Client: The target is a DUF1902 domain-containing protein from Desulfurobacteriaceae.

Target sequence: MNRVELYAKDGTLIAGWDVDREVCNEFSSLTNEEIVFEVVNLLIINLKEETGMDFTPNIIISELSRVIVCGREIELEGGNPAH

Starting nanobody: QVQLVESGGGLVQAGGSLRLSCAASGITLRKYFMGWYRQAPGKERELVAGILVAFDGPYYADSVKGRFTISRDNAKNTVYLQMNSLKPEDTAVYYCAAFDLVGPFKFYWGQGTQVTVSS

The predicted pose of the binder on its target:
């Protein structure tokens, strides 16, 4: 499952994209917090490139309820990953 | 069938106000980036204001911060751009756009509405 998905607080899937297998391998050595920060930064880069909109990571993270990264599900409470 | 229909453009004197509307059909706003873009003659289209509708944080170009406000009414499936303290430099065709961040990664554009600000 070489994919990233980000969910808003109401459960809406708001962004998703495929990643290379090598990127998923790199994530396997990261903490939940590091993974969330990395995928949110990737979203911000894509948003700026495609739409011209620019966000900070903390604004995006505060609006997420969960992230699924390469099959690993990370739940967030108040912008912090749960264990 | 996705459609975006802009309205509210017109001729206004500098310092005046206009409110643009973008009525959407065929999409649910919460799943999209919604943005207002403008294009003046001889210039490239530029993002003016945008929002990920599921989030509370709007984005504004520096040239319009403090003067323009993007908002939405989910019940009416409509996005608005309140434009205050208008300047001649704001003269352009204003376009509503929707972008799907999940897939099919497609932009949808309205036909545009002319805003002309006279000095």
């Amino acid at each position: 499952m070489n994919r990233v998905e980000l969910y808003a607080k109401d459960g809406t899937l708001i962004a998703g994209w495929d990643v290379d297998r090598e990127v998923c391998n790199e994530f396997s050595s990261l903490t939940n917090e590091e993974i969330v920060f990395e995928v949110v930064n990737l979203l911000i880069i894509n948003l700026k490139e495609e739409t011209g909109m620019d966000f900070t990571p903390n604004i995006i993270i505060s609006e997420l309820s969960r992230v699924i990264v390469c099959g690993r599900e990370i739940e967030l409470e108040g912008g912090n990953p749960a264990h | 069938q996705v459609q975006l229909v802009e309205s509210g453009g017109g001729l206004v004197q500098a310092g005046g106000s206009l409110r643009l509307s973008c009525a959407a059909s065929g999409i649910t706003l919460r799943k999209y980036f919604m943005g207002w873009y403008r294009q003046a003659p001889g210039k490239e289209r530029e993002l003016v204001a945008g929002i990920l509708v599921a989030f509370d944080g709007p984005y504004y170009a520096d040239s319009v911060k403090g003067r323009f406000t993007i908002s939405r009414d989910n019940a009416k499936n409509t996005v608005y751009l309140q434009m205050n303290s208008l300047k001649p430099e704001d003269t352009a065709v204003y376009y509503c756009a929707a972008f799907d961040l999940v897939g099919p990664f497609k932009f949808y554009w309205g036909q545009g509405t002319q805003v002309t600000v006279s000095s």

Consultant: None of these binders has been made or assayed; all structures and binding effects are predictions.

Client: Numbering each chain sequentially, what does F55L in the binder's CDR2 do?

Consultant: It is predicted to be harmless, with no real gain, so the starting design stays. Binder Phe55 rests against target Ile14, Ile60, Glu63 and Leu64, while the smaller leucine keeps only Ile14 and Glu63. Binder Ala54 picks up target Thr12, which may offset some of the lost packing.

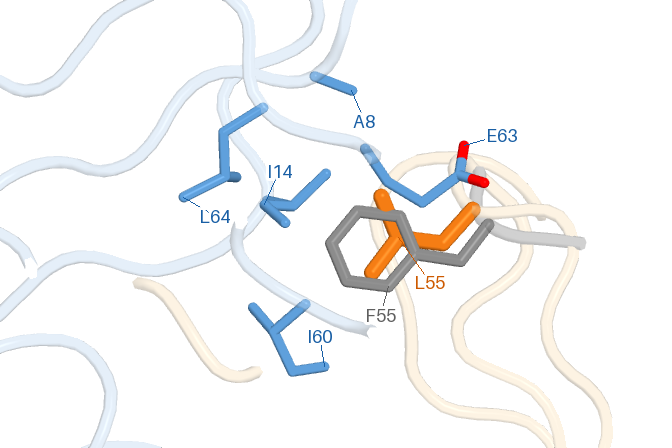
F55L, with the old side chain in gray, the new in orange, and target Ala8, Ile14, Ile60, Glu63 and Leu64 in blue. In every panel, a dashed line is a polar contact in that particular model; the description keeps to bonds found in a majority of the models.

Client: How about V102L, in CDR3?

Consultant: This candidate underperforms in silico and is dropped. Binder Val102 lies along target Leu13, Ile14 and Ala15, and leucine loses Ile14. Both side chains are hydrophobic, so shape is the likely issue: valine branches close to the backbone and may sit more snugly on this stretch.

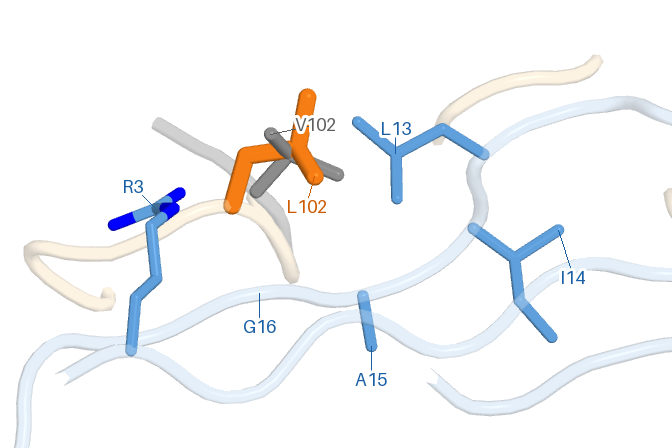
V102L beside target Leu13, Ile14 and Ala15.

Client: What happens with F55W?

Consultant: Predicted binding is about the same, so phenylalanine stays. Tryptophan keeps target Glu63 but trades Ile14, Ile60 and Leu64 for the target's own Phe55. The larger ring seems to find alternative packing of similar value.

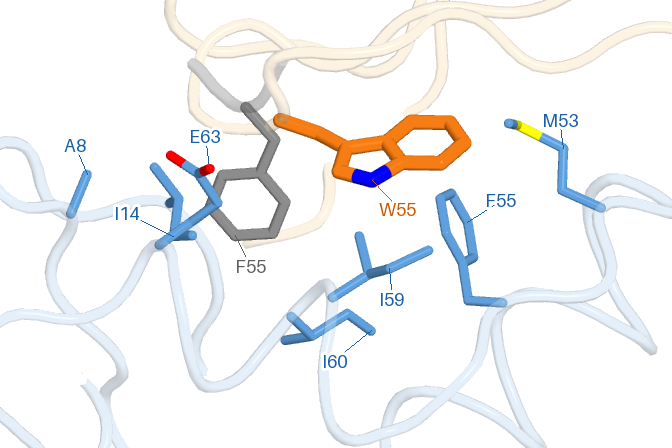
F55W with target Ile14, Phe55, Ile60 and Glu63.

Client: And G50M/L101I/V102I, across CDR2 and CDR3?

Consultant: The modelled interaction gets far weaker, and none of these mutations is kept. In the starting design, Gly50 grazes target Met53, Val102 covers target Leu13 to Ala15, and Leu101 packs against target Ala15 and Leu47 while sharing a backbone hydrogen bond with Gly16. The mutant cannot be placed reliably on the target, so its contacts offer no explanation and no single mutation can be blamed.

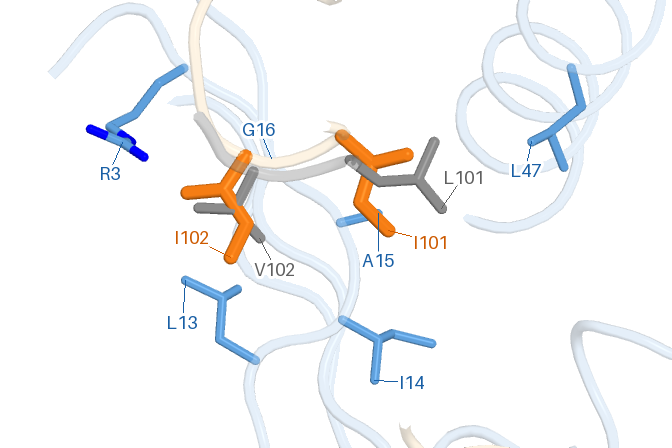
L101I/V102I with target Leu13, Ile14, Ala15, Gly16 and Leu47.

Client: What does G57K do in CDR2?

Consultant: It is predicted to boost binding, making this the best design so far. Binder Gly57 only brushes target Phe55; lysine extends that light contact to Ile59 and Glu63. Binder Ala54 gains target Thr12, binder Tyr59 gains target Phe55, and binder Asp56 is no longer close to the similarly charged target Glu63. Extra packing and a positive charge near these acids could both contribute.

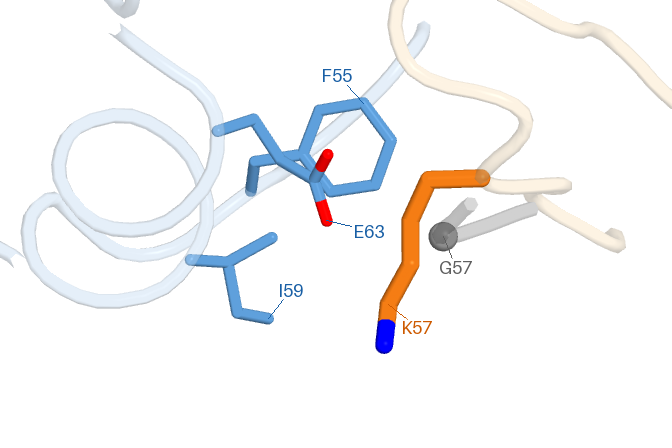
G57K near target Phe55, Ile59 and Glu63.

Client: With Lys57 in place, how does Y59Q/L101I/F105M fare?

Consultant: It is predicted to diminish binding and is set aside. In CDR2, Gln59 keeps tyrosine's contacts with target Met53 and Phe55 but loses Asp54. In CDR3, Ile101 trades target Leu47 for Ile14 and loses the backbone bond to Gly16, while Met105 reaches target Asn46. The losses plausibly outweigh the gains, though this candidate cannot separate them.

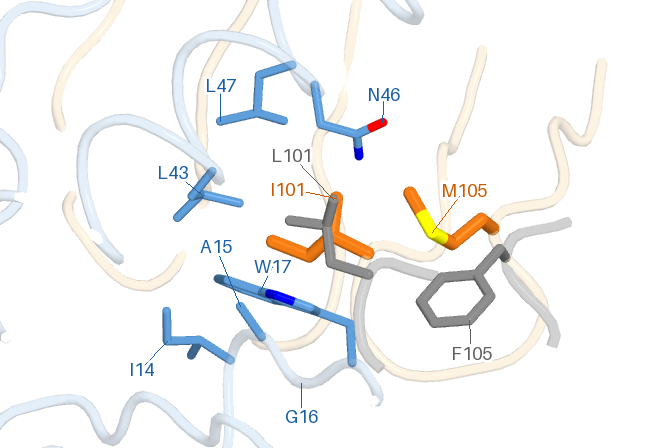
L101I/F105M with target Ile14, Ala15, Gly16, Asn46 and Leu47.

Client: And F105M alone?

Consultant: The modelled interaction holds steady, and Phe105 stays. That ring only skims target Gly16 and Trp17, whereas methionine packs against Asn46 to no evident advantage. This points to Y59Q, L101I or the combination as the previous candidate's problem.

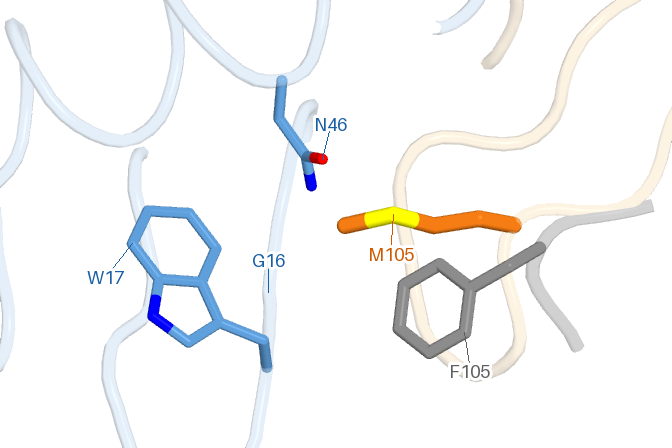
F105M near target Gly16, Trp17 and Asn46.

Client: What about L52T, in CDR2?

Consultant: That mutation is predicted to be very harmful and is discarded. Binder Leu52 sits against target Leu47 and Met53, a hydrophobic patch. Threonine leaves both and touches target Phe55 instead, probably because it is too short and polar to cover them. Binder Ala54, Phe55 and Val102 also lose some packing, and a new backbone bond from binder Gly103 to target Gly16 does not compensate.

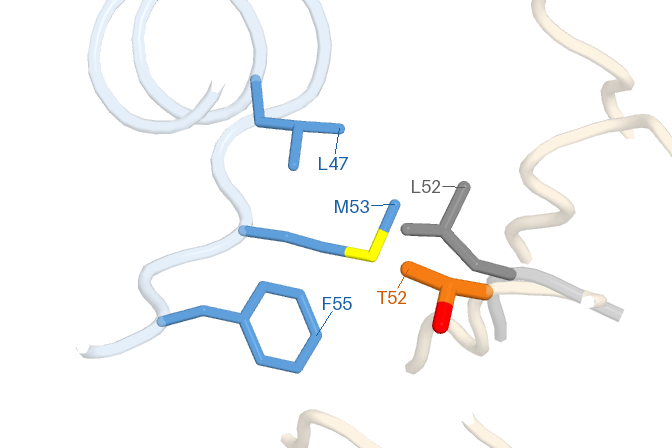
L52T with target Leu47, Met53 and Phe55.

Client: How does F105N compare with the best design so far?

Consultant: It comes out level in silico and is not adopted. Asparagine makes no lasting contact where phenylalanine lightly met target Gly16 and Trp17, so there was probably little to lose. The backbone bond between binder Leu101 and target Gly16 also disappears; the contacts do not explain why that costs so little.

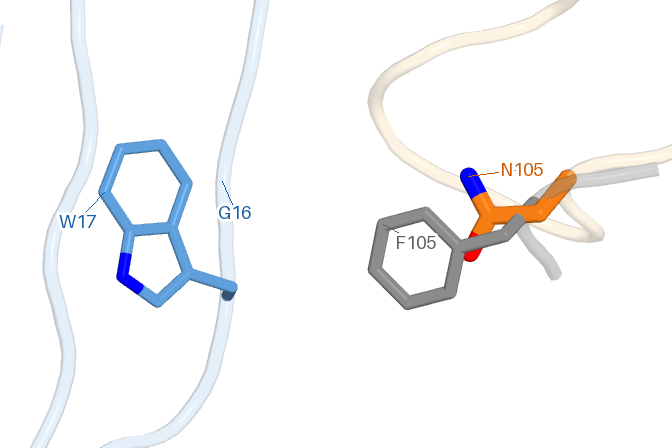
F105N beside target Gly16 and Trp17.

Client: What is the effect of R30Y, in CDR1?

Consultant: Expected binding barely moves, so arginine remains. Binder Arg30 forms a salt bridge with target Asp10. Tyrosine hydrogen-bonds to that aspartate and lays its ring against Asp10 and Thr12, apparently a fair exchange for the charge pair.

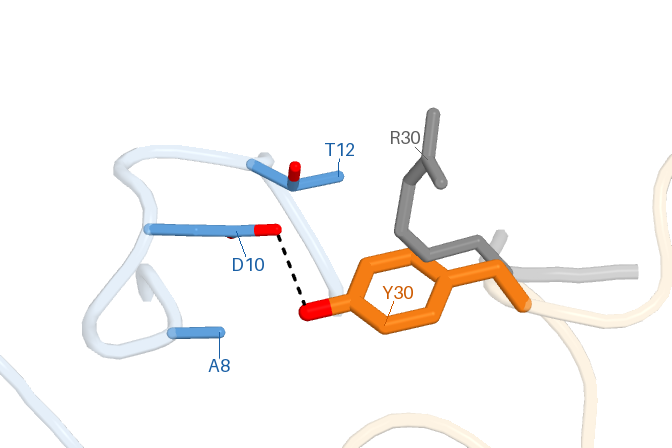
R30Y with target Ala8, Asp10 and Thr12.

Client: And F105P?

Consultant: Proline is predicted to be harmless, but brings no gain and is not kept. It gives up the faint contact with target Gly16 and Trp17 and finds no steady replacement. With methionine, asparagine and proline all tolerated, this CDR3 side chain seems to matter little in this design.

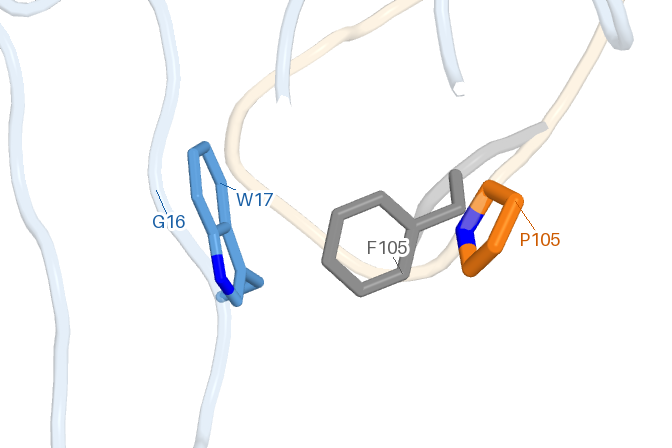
F105P near target Gly16 and Trp17.

Client: What comes of R30K/L52Y/V102L, with a mutation in each CDR?

Consultant: The modelled interaction gets weaker, so the G57K design stands. Lys30 keeps the positive charge but loses the salt bridge to target Asp10. Tyr52 has no stable contact where leucine covered target Leu47 and Met53, and Leu102 again misses target Ile14. V102L was unfavorable alone, but any of these changes could contribute here.

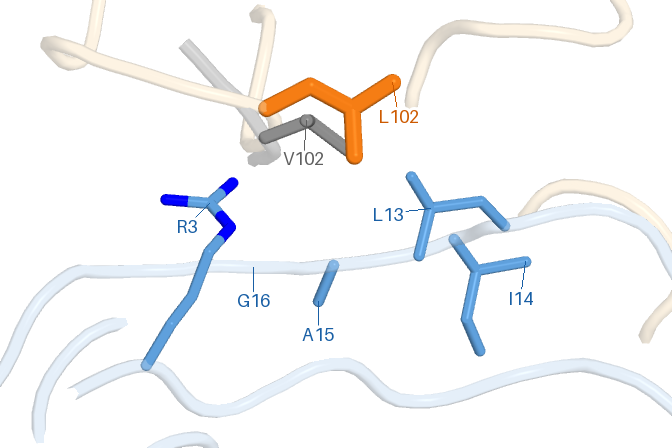
V102L with target Leu13, Ile14, Ala15 and Gly16.

Client: How about F33G/I51N/F99E, also spread over the three CDRs?

Consultant: This candidate underperforms by a wide margin in silico and is dropped. Binder Phe33 had packed against target Thr51 and Met53, and binder Phe99 against target Glu50 and Thr51, while binder Ile51 hardly reached Met53. No trustworthy bound arrangement emerges for the mutant. Removing the rings and putting an acid near Glu50 could both hurt, but that is only chemical inference.

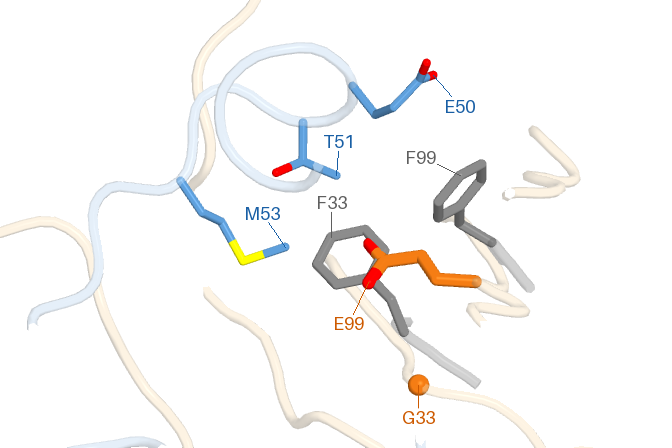
F33G/F99E with target Glu50, Thr51 and Met53.

Client: What does L52I give?

Consultant: It is predicted to be helpful, and joins G57K in the best design so far. Isoleucine keeps leucine's contacts with target Leu47 and Met53 and adds Ile14. It branches like threonine but is larger and wholly nonpolar, which may explain their opposite outcomes. Binder Asp56 and Lys57 also gain hydrogen bonds to target Glu63 involving the backbone, although Asp56 again brings its negative charge near that glutamate.

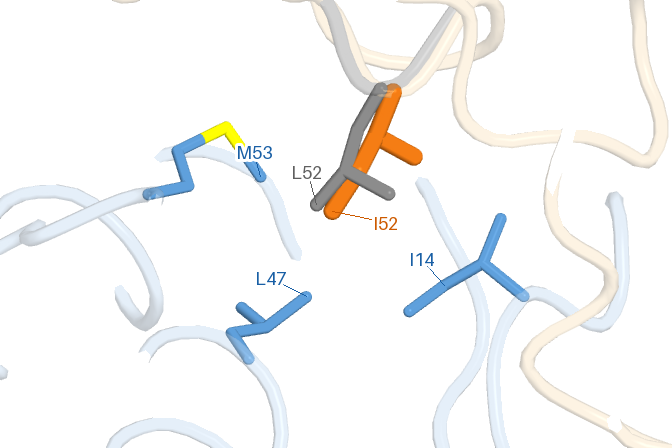
L52I among target Ile14, Leu47 and Met53.

Client: On that background, how does F33A/F55L/K57I do?

Consultant: The modelled interaction gets much stronger, and all three mutations carry forward. Ile57 replaces lysine's backbone hydrogen bond with packing across target Phe55, Ile59, Ile60 and Glu63, a largely hydrophobic surface. Binder Leu55 keeps target Ala8, Ile14, Glu63 and Leu64 and adds Ile60. Ala33 gives up the ring's packing on target Thr51 and Met53.

Elsewhere, binder Ile52 exchanges target Ile14 and Leu47 for target Phe55, binder Leu101 reaches target Leu43, and binder Gly103 bonds to the backbone of target Gly16. Ile57 is a tempting explanation, since F55L was neutral earlier, but no candidate isolates it.

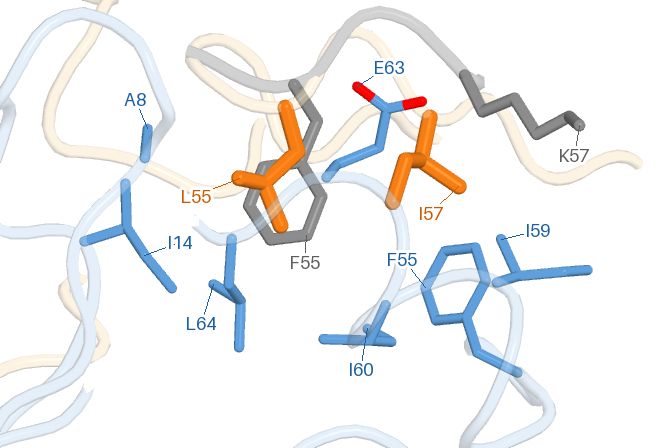
F55L/K57I with target Ala8, Ile14, Phe55, Ile59, Ile60, Glu63 and Leu64.

Client: What about L55W from here?

Consultant: It is predicted to diminish binding sharply, so leucine stays. Tryptophan retains all of leucine's partners and adds target Leu6 and Leu43, while binder Leu101 loses Leu43 and binder Ala54 loses target Thr12. The contacts alone do not explain so large a drop. Tryptophan was tolerated in the starting design, where it packed differently, so its bulk may be a problem only in this altered interface.

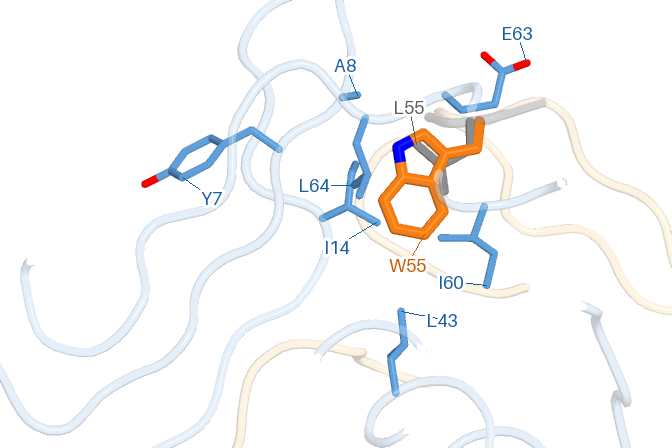
L55W among target Ala8, Ile14, Leu43, Ile60, Glu63 and Leu64.

Client: How does K31Q/I57G/F105Y turn out?

Consultant: It underperforms the best design so far in silico and is not kept. In CDR1, Gln31 stays as marginal to target Thr12 and Ile14 as lysine was. Tyr105 swaps packing on target Trp17 for a hydrogen bond to the Gly16 backbone, while binder Gly103 loses its own bond there. Gly57 surrenders isoleucine's broad packing and merely grazes target Phe55 and Ile59, a plausible cause, though the mutations are not separated.

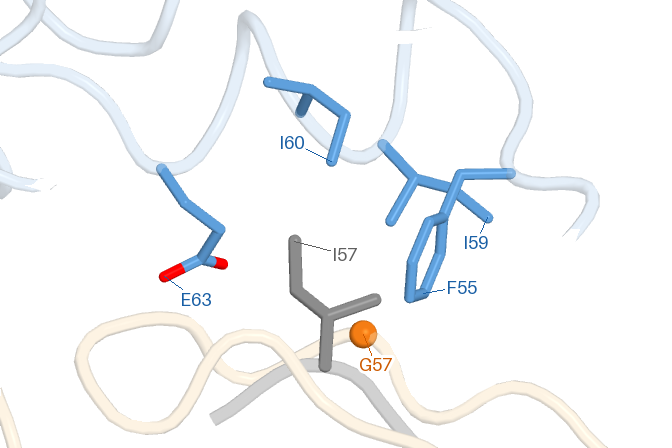
I57G with target Phe55, Ile59, Ile60 and Glu63.

Client: And A54E/L55H/Y59M, all in CDR2?

Consultant: Together they are predicted to be very harmful, and none is retained. Where Ala54 touched target Thr12, glutamate puts a negative charge near target Asp10. His55, more polar than leucine, loses target Ile60 and Leu64, and Met59 loses target Asp54. Repulsion and poorer hydrophobic coverage probably share the blame.

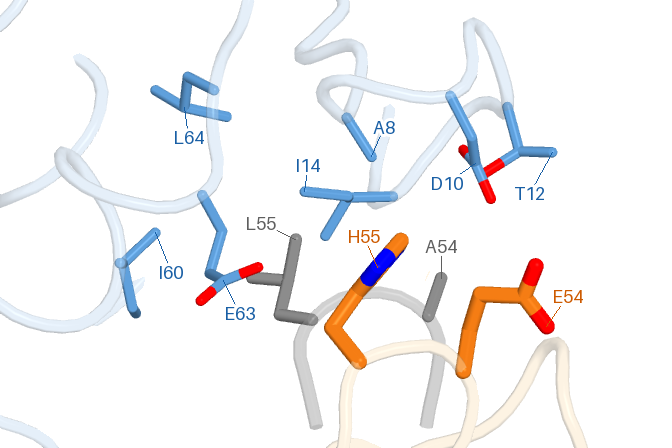
A54E/L55H with target Asp10, Thr12, Ile14, Ile60 and Leu64.

Client: Which design is best overall?

Consultant: The one carrying F33A/L52I/F55L/G57I. It far outperforms the starting nanobody in silico, and its interface is predicted with confidence.

Final sequence: QVQLVESGGGLVQAGGSLRLSCAASGITLRKYAMGWYRQAPGKERELVAGIIVALDIPYYADSVKGRFTISRDNAKNTVYLQMNSLKPEDTAVYYCAAFDLVGPFKFYWGQGTQVTVSS

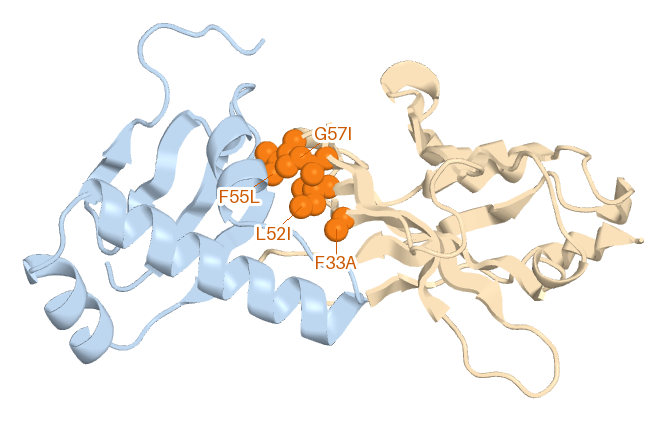
The final complex, with the target in pale blue, the binder in pale orange and the side chains of F33A/L52I/F55L/G57I as orange spheres.

Client: So what does this target want from a binder?

Consultant: The predictions favor medium-sized aliphatic side chains in CDR2: Ile52 against target Phe55, Leu55 among target Ala8, Ile14, Ile60 and Leu64, and Ile57 across target Phe55, Ile59, Ile60 and Glu63. Alongside these, a small alanine serves at binder position 33.

In CDR3 they favor keeping Leu101 against target Ala15, Leu43 and Leu47, and Val102 against target Leu13 and Ala15, with the backbones of binder Leu101 and Gly103 bonded to target Gly16. The binder's aromatic Phe99 and Phe107 cover target Glu50 and Thr51, and its Tyr59 covers target Met53 to Phe55. From the framework, Tyr37 bonds to the backbone of target Thr51, and Leu47 meets target Gly52 and Met53. None of those five was varied alone, so their individual worth is uncertain. Binder position 30 accepts arginine or tyrosine facing target Asp10, and position 105 looks permissive.

The predictions argue against a short polar residue at binder position 52, leucine at 102, and tryptophan at 55 in the final setting. Combined mutations also caution, less directly, against an acid at 54 or 99, isoleucine at 101 and a return to glycine at 57. Overall, they favor hydrophobic side chains that fit together with their neighbors over ones that simply add bulk.